# Mutating a nanobody against a DUF2087 protein

The target is a DUF2087 domain-containing protein from Mycoplasmatota.

Target sequence: MMKFDISEIDKEEAVKRYVESISPLKLKVFPKKEKQKVILLQLIIQLFDQKMKYNESEINDILKPVYNDYVIIRRYLVDYKFLGRLDNGKLYWVEDRKEI

Starting nanobody, numbered sequentially along the chain: QVQLVESGGGSVQAGGSLRLSCAASGYTSSTRTMGWFRQAPGKEREGVAALIIFIEIAYYADSVKGRFTVSLDNAKNTVYLQMNSLKPEDTALYYCAASPIMKSNVLDVKSYDYWGQGTQVTVSA

Computed backbone of the complex, before any changes:
Amino acid sequence: MMKFDISEIDKEEAVKRYVESISPLKLKVFPKKEKQKVILLQLIIQLFDQKMKYNESEINDILKPVYNDYVIIRRYLVDYKFLGRLDNGKLYWVEDRKEI
Amino acid sequence: QVQLVESGGGSVQAGGSLRLSCAASGYTSSTRTMGWFRQAPGKEREGVAALIIFIEIAYYADSVKGRFTVSLDNAKNTVYLQMNSLKPEDTALYYCAASPIMKSNVLDVKSYDYWGQGTQVTVSA
């Protein structure tokens, strides 16, 4: 996965283009370009507590209000390393995405 | 565990200004939202202002819009509330609050897990 330099201007532009509301979080559309995907996923992960573990139903309930195709959002969160999970899908957690 | 310490309260005359500070310590890297709340005698605690840290977007109660401004100093883990054009009805105990997640209503008391002890603001006529 490419690393991006994400500025505050980049965040503002992504919010303006892809987000319908923040509180509550709702998307207009999910971006196709990698930089924009990462910005939106960084925003979406804010809905999850770093100290908690989740089952898949709990993940889905948090994501359903955000976007109609919440399953693809869940998959991106895992694929882009924002969420970790067991192979059997019974447990999810927020990953620490510090450099390295 | 996040610990929050408010400061900057005091007494001013109507029309005056105060700047409140909220210093956060502990697991501050997990904090997603910071809020300012107030409680006047005989009233319930109410949301005043809030900041979603990742995108630095602020929300304000209607009663304070245009008069209060929230800001963040990330280097100091400190959130400020600049209060201008103060009115006697702004008299209250002001609290800082923090949440580890971004909730659907950032001005709702129920959205916050961590609270400071409060700092008194008194505005005389």
């Amino acid at each position: 996965m490419m690393k991006f330099d994400i500025s505050e201007i980049d965040k503002e532009e992504a919010v303006k283009r892809y987000v319908e509301s923040i509180s509550p979080l709702k998307l207009k559309v999910f971006p196709k370009k990698e930089k924009q995907k990462v910005i939106l996923l960084q925003l979406i992960i804010q809905l999850f507590d770093q100290k908690m573990k989740y089952n898949e139903s709990e993940i889905n309930d948090i994501l359903k209000p955000v976007y109609n195709d919440y399953v693809i959002i869940r998959r991106y969160l895992v694929d882009y390393k924002f969420l970790g999970r067991l192979d059997n899908g019974k447990l999810y957690w927020v990953e620490d995405r510090k450099e390295i | 565990q996040v610990q929050l310490v408010e400061s900057g309260g005091g007494s001013v005359q109507a029309g005056g200004s105060l700047r409140l500070s909220c210093a956060a310590s502990g697991y501050t890297s997990s904090t997603r939202t910071m809020g300012w709340f107030r409680q006047a005698p005989g009233k319930e605690r109410e949301g005043v202002a809030a900041l979603i840290i990742f995108i630095e977007i602020a929300y304000y109660a209607d009663s304070v819009k245009g008069r209060f401004t929230v800001s963040l100093d990330n280097a100091k883990n400190t959130v400020y509330l600049q209060m201008n054009s103060l009115k006697p009805e702004d008299t209250a105990l002001y609290y800082c609050a923090a949440s580890p997640i971004m909730k659907s209503n950032v001005l709702d008391v129920k959205s916050y897990d961590y609270w400071g002890q409060g700092t008194q603001v008194t505005v005389s006529a």

Every structure and effect on binding here is computed by a predictive model, not measured.

## The loop around target Ser23

Q: Binder Ser104 rests against target Pro24 and makes a backbone hydrogen bond to target Ser23. How does S104D compare with the starting design?

A: It probably matches it. Aspartate keeps both contacts, suggesting that its charge is tolerated here. The start remains the incumbent, the best design so far and the basis for the next round.

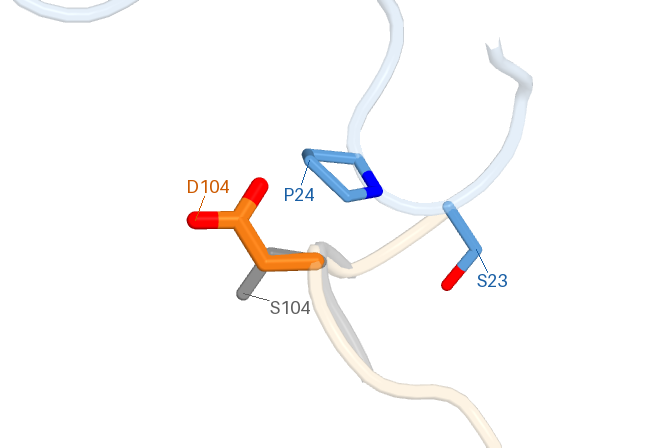
S104D beside target Ser23 and Pro24, with the old side chain gray, the new one orange and target residues blue. Throughout, dashed lines are the polar contacts of just the one model drawn; the description keeps to bonds found in a majority of the models.

Q: Binder Ile57 grazes target Ile22. Does I57L, together with S104D, make the binder stick better?

A: No, predicted binding stays roughly level, and the incumbent stands. Leu57 packs against target Ile22, but binder Ile52 loses that contact and binder Val106 loses its hydrogen bond to target Ser23. The gain and losses may cancel.

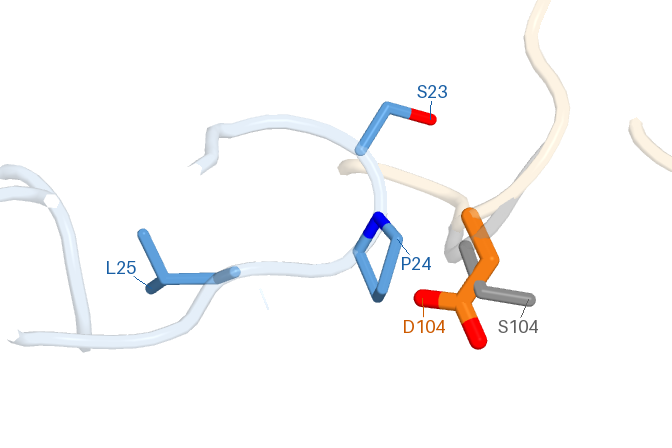
S104D with target Ser23, Pro24 and Leu25.

## Target Gln46 to Lys51 and the nearby surface

Q: Binder Ser29 and Asn105 lightly touch target Gln50 and Ser23, respectively. What is the likely effect of S29L with N105T?

A: Likely a loss in binding, so both are dropped. Leu29 reaches target Lys98, while Thr105 still skims target Ser23. These contacts do not explain the loss.

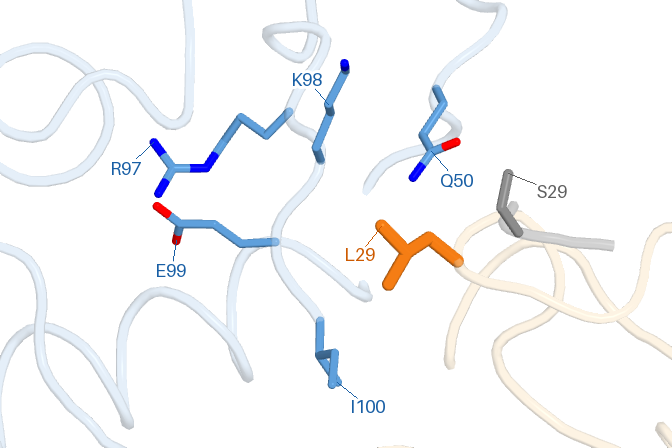
S29L with target Gln50, Lys98 and neighbouring residues.

Q: Binder Ile101 sits against target Leu47, Phe48 and Asp49. Is the binder worse or better after I101F?

A: It is predicted to bind worse. Phenylalanine keeps those partners, but binder Met102 parts from target Leu43 and binder Ser104 from target Pro24. The larger ring may displace the binder's CDR3 loop.

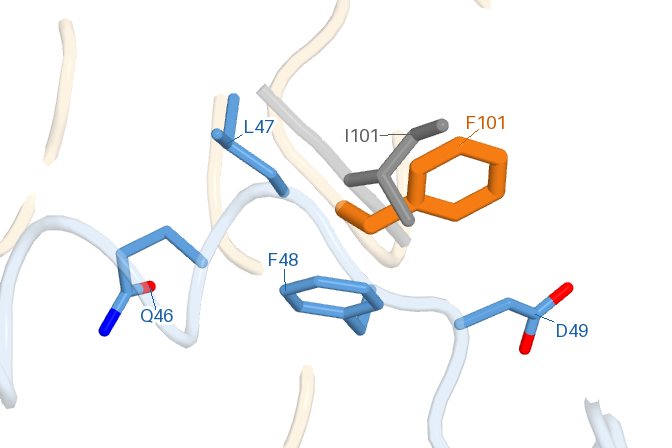
I101F with target Gln46, Leu47, Phe48 and Asp49.

Q: Next to binder Ile101, Met102 contacts target Leu25, Leu43 and Gln46, and hydrogen-bonds backbone to backbone with the last. How do I101V and M102R affect the bound state?

A: The modelled bound state is greatly destabilised, and no reliable pose emerges. Putting charged arginine among leucines is a plausible cause, though the mutations are not tested separately.

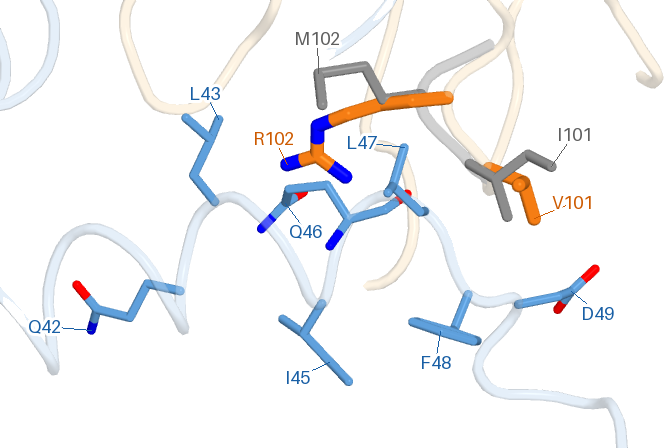
M102R and I101V laid onto the earlier design's pose, near target Leu43, Gln46 and Leu47.

Q: At the same two positions, does I101W with M102I hurt or help?

A: It hurts predicted binding badly, leaving the binder's placement uncertain. Bulky tryptophan may crowd the surface, or isoleucine, which branches near the backbone, may fit poorly where flexible methionine sits.

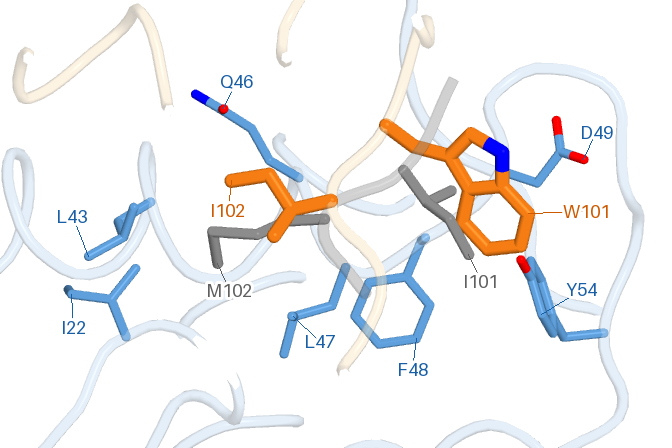
M102I and I101W with target Leu43, Gln46, Leu47 and Phe48.

Q: Binder Ile55 lies against target Ile22 and Leu43, and binder Ile101 against target Leu47 to Asp49. Does I55P with I101L tighten binding?

A: No, predicted binding is far worse, with no trustworthy pose. Proline may distort the binder's CDR2 loop, but leucine's different shape could also contribute.

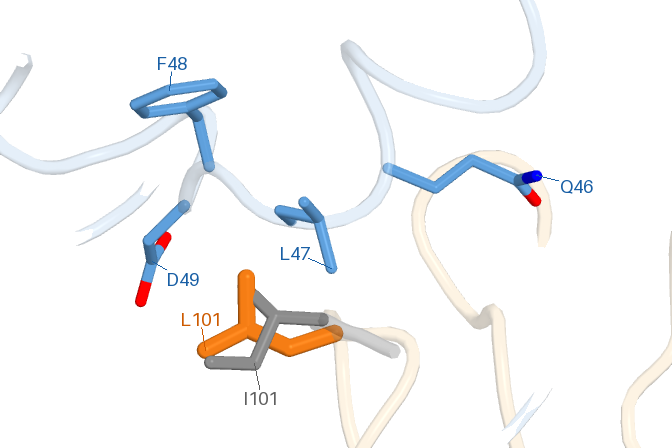
I101L with target Gln46, Leu47, Phe48 and Asp49.

Q: Binder Arg32 contacts target Gln46 and Gln50, hydrogen-bonding to the former, while binder Tyr114 brushes target Lys51. What should we expect from R32K with Y114G?

A: Likely no real change. Lys32 stays against target Gln46 and hydrogen-bonds to Gln50 instead, and Gly114 makes no lasting contact. One long, positive side chain seems able to replace another. The start is still the incumbent.

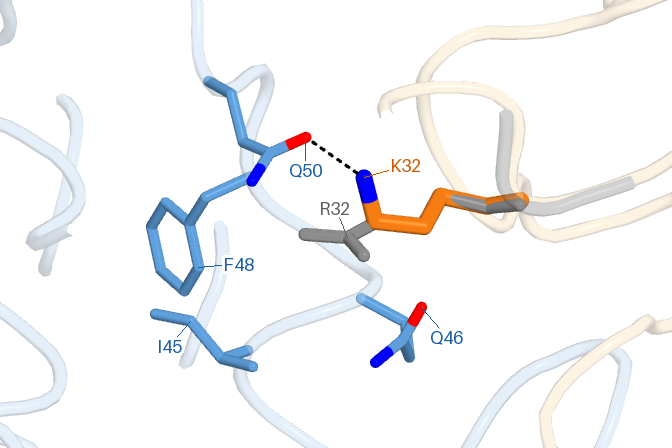
R32K with target Ile45, Gln46, Phe48 and Gln50.

Q: R32N and I55W alter the binder's contacts with those target glutamines and with target Ile22 and Leu43. Is the result worse or better than the incumbent?

A: It is predicted to bind far worse and cannot be placed with confidence. Tryptophan may be too large, asparagine too short, or both.

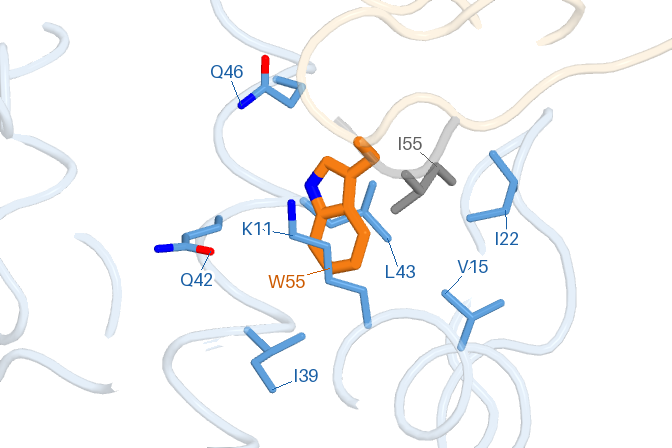
I55W with target Val15, Ile22, Leu43 and neighbouring residues.

Q: Binder Pro100 skims target Phe48 and Asp49, which binder Ile101 contacts along with Leu47. What do P100Q and I101V do to the bound state?

A: The modelled bound state is stabilised, and this becomes the incumbent. Val101 keeps all three partners, and Gln100 grazes target Phe48 and Lys51. Binder Ile55 gains target Val15, while binder Arg32 loses its hydrogen bond. A smaller side chain or a backbone freed from proline may let the binder settle better.

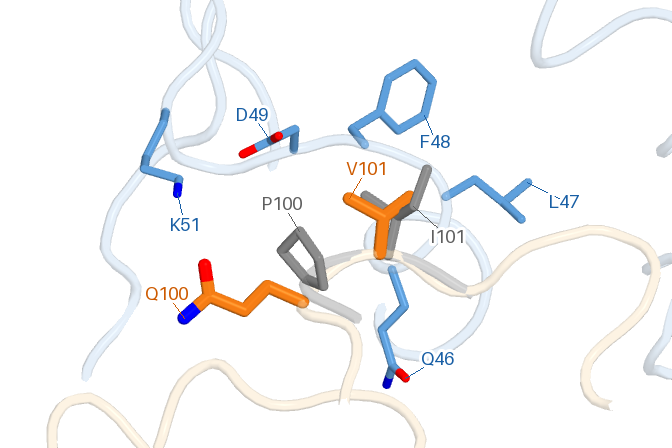
I101V and P100Q with target Leu47, Phe48, Asp49 and Lys51.

Q: Binder Val101 now covers target Leu47, Phe48 and Asp49. Does V101F hurt or help?

A: It hurts predicted binding greatly, so valine stays. The partners are unchanged and do not explain the loss, but a second setback with phenylalanine suggests limited room.

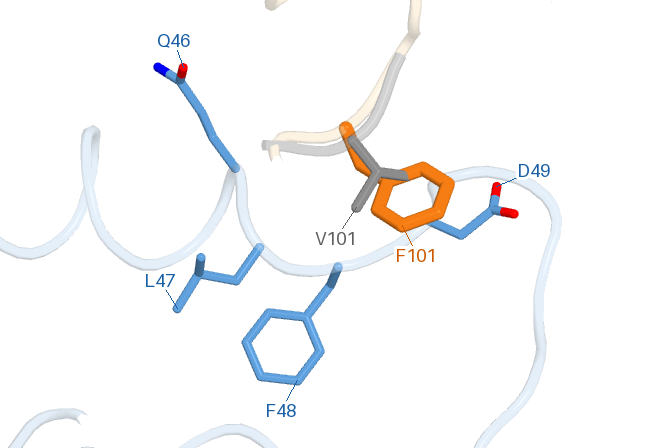
V101F with target Gln46, Leu47, Phe48 and Asp49.

## Target Glu8 and the surfaces facing CDR3

Q: Binder Glu56 lies near target Glu8, and both are negative. Does E56R make the binder stick better?

A: Yes, it improves predicted binding and joins the incumbent. Arg56 makes only glancing contact with target Glu8, so the gain probably reflects relief from repulsion more than a salt bridge.

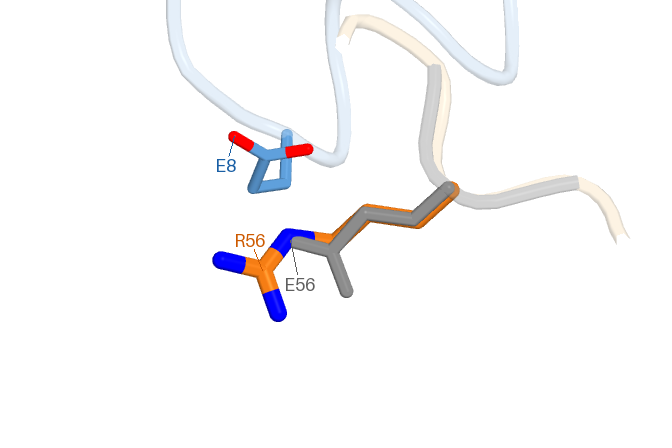
E56R beside target Glu8.

Q: Binder Arg56 grazes target Glu8, and binder Gln100 grazes target Phe48 and Lys51. What is the likely effect of R56I with Q100A?

A: Likely a loss in binding, and neither is kept. Ile56 packs against target Glu8, and Ala100 brushes only target Phe48. Binder Val101 and Met102 lose target Phe48 and Leu47, respectively, so CDR3 may be loosening, though either mutation could be responsible.

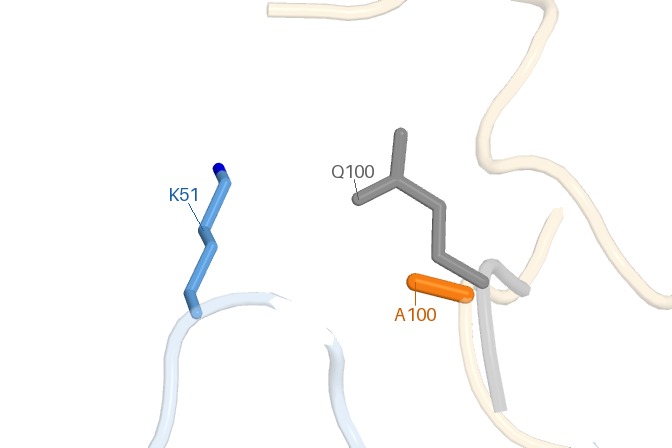
Q100A beside target Lys51.

Q: Binder Ser30 skims target Gln50, while binder Ser104 meets target Ser23 and Pro24. Is the binder worse or better after S30G with S104I?

A: It is predicted to bind far worse. Both positions keep their contacts, leaving the cause unclear. Glycine may make CDR1 too flexible, or isoleucine may suit position 104 less than small polar residues do.

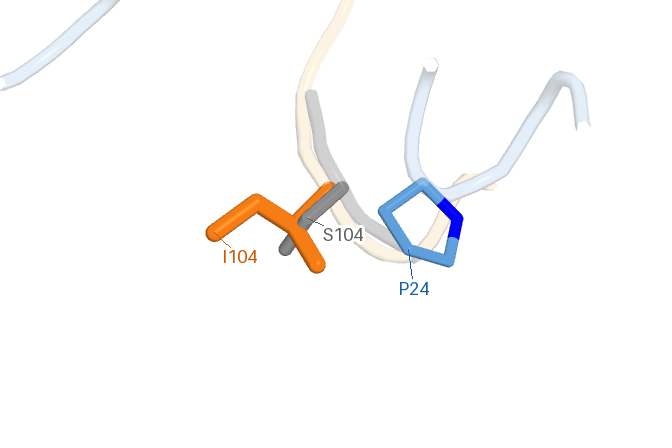
S104I beside target Pro24.

Q: Binder Arg56 lies by target Glu8, and binder Met102 contacts target Leu25, Leu43, Gln46 and Leu47. How do R56N and M102L affect the bound state?

A: The modelled bound state is stabilised, and both are carried forward. Asn56 has no steady partner. Leu102 keeps the backbone hydrogen bond but packs against only target Gln46 and Leu47, and binder Val101 loses target Phe48. Contacts alone do not explain the gain. Perhaps leucine gives up less flexibility on binding, while neutral asparagine still avoids repulsion.

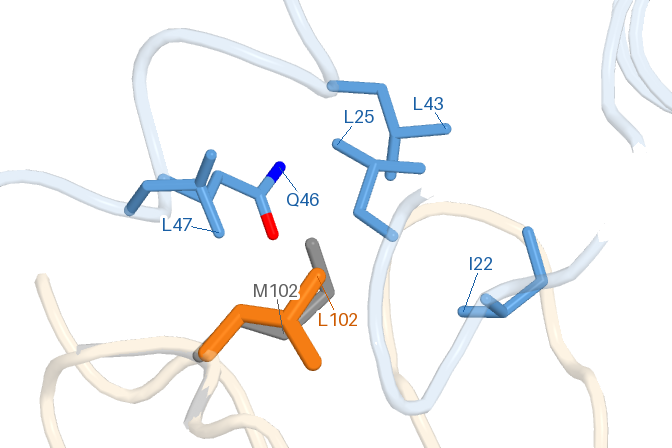
M102L with target Leu25, Leu43, Gln46 and Leu47.

## The target's helices and adjoining loop

Q: Binder Phe54 lies across target Lys11, Gln42, Leu43 and Gln46, with a backbone hydrogen bond to Lys11. Binder Tyr59 covers target Ile22 and Ser23. Does F54A with Y59V tighten binding?

A: No, predicted binding worsens. Ala54 hardly reaches the target, Val59 retains only target Ile22, and binder Ile55 loses target Val15 and Ile22. Binder Arg32 gains contact with target Gln50 and hydrogen bonds to the backbones of Ile45 and Phe48, apparently too little to replace the aromatic packing.

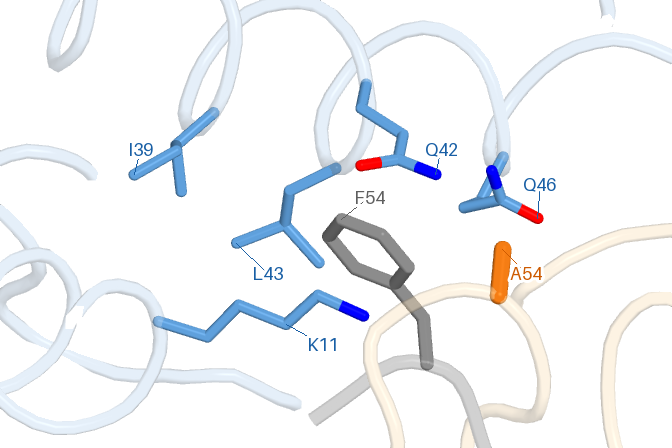
F54A with target Lys11, Gln42, Leu43 and Gln46.

Q: Binder Tyr59 and Val106 both rest on target Ser23, with Val106 adding a backbone hydrogen bond. What should we expect from Y59W with V106T?

A: Likely a loss in binding. Trp59 keeps target Ile22 but leaves Ser23, to which Thr106 adds another hydrogen bond. Binder Val101 regains target Phe48. The contacts give no clear explanation, though a new hydrogen bond need not repay the cost of shedding water.

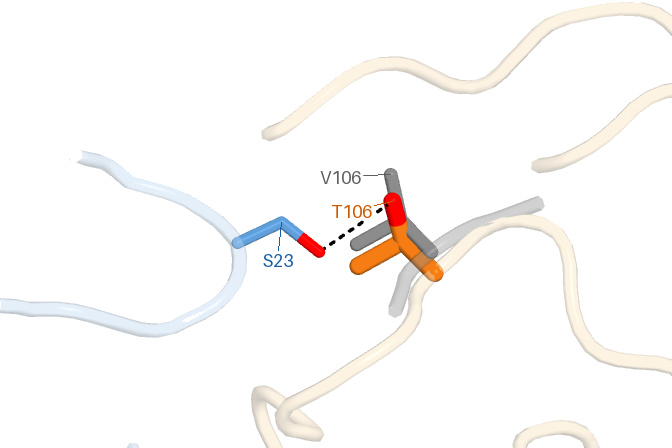
V106T beside target Ser23.

Q: Binder Arg32 now simply leans on target Gln46. Does R32H hurt or help?

A: Neither, according to the prediction, and arginine stays. Histidine keeps the contact, suggesting that arginine's length and full charge are dispensable here.

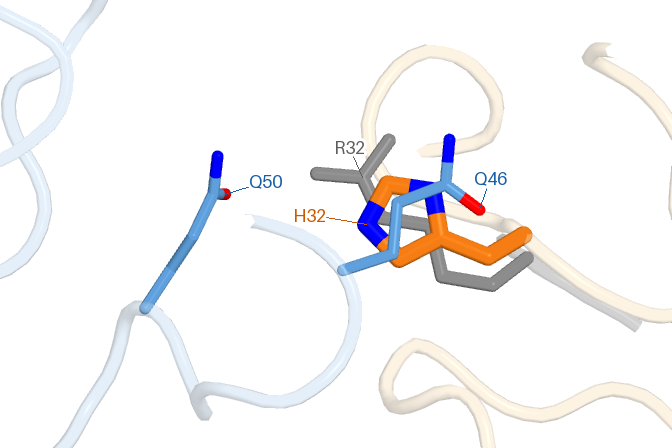
R32H with target Gln46 and Gln50.

## The whole interface

The best design carries E56N, P100Q, I101V and M102L. It is predicted to bind far better than the start, with a confidently modelled interface.

Final sequence: QVQLVESGGGSVQAGGSLRLSCAASGYTSSTRTMGWFRQAPGKEREGVAALIIFINIAYYADSVKGRFTVSLDNAKNTVYLQMNSLKPEDTALYYCAASQVLKSNVLDVKSYDYWGQGTQVTVSA

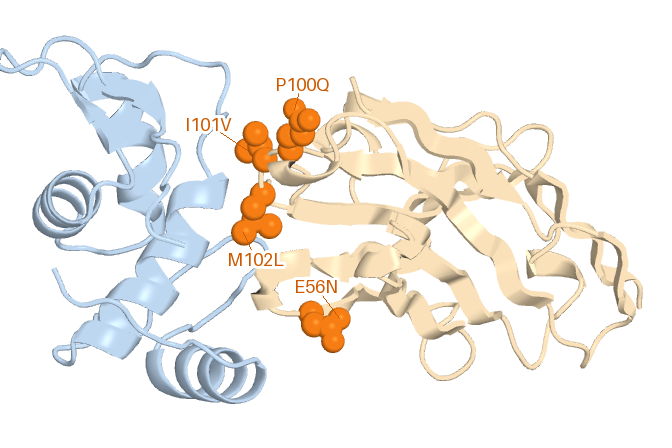
The final complex, with the target pale blue, the binder pale orange and side chains that differ from the start as orange spheres.

The predictions favor moderately sized hydrophobic side chains in CDR3: binder Val101 against target Leu47 and Asp49, and binder Leu102 against target Gln46 and Leu47, with its backbone bonded to Gln46. In CDR2, they favor keeping aromatic Phe54 on the target's helices, and Ile52, Ile55 and Tyr59 around target Ile22.

Polar contacts complete the modelled interface. Binder Ser104 and Val106 make backbone hydrogen bonds to target Ser23, and binder Gln100 and Tyr114 hydrogen-bond to target Lys51. Binder position 56 does well with arginine or asparagine, while position 32 tolerates lysine or histidine.

The clearest things to avoid in the binder are phenylalanine at 101 and a negative charge near target Glu8. Proline or tryptophan at 55, arginine or isoleucine at 102, and isoleucine at 104 also accompany large predicted losses, but each appears alongside another mutation, so its own share is uncertain.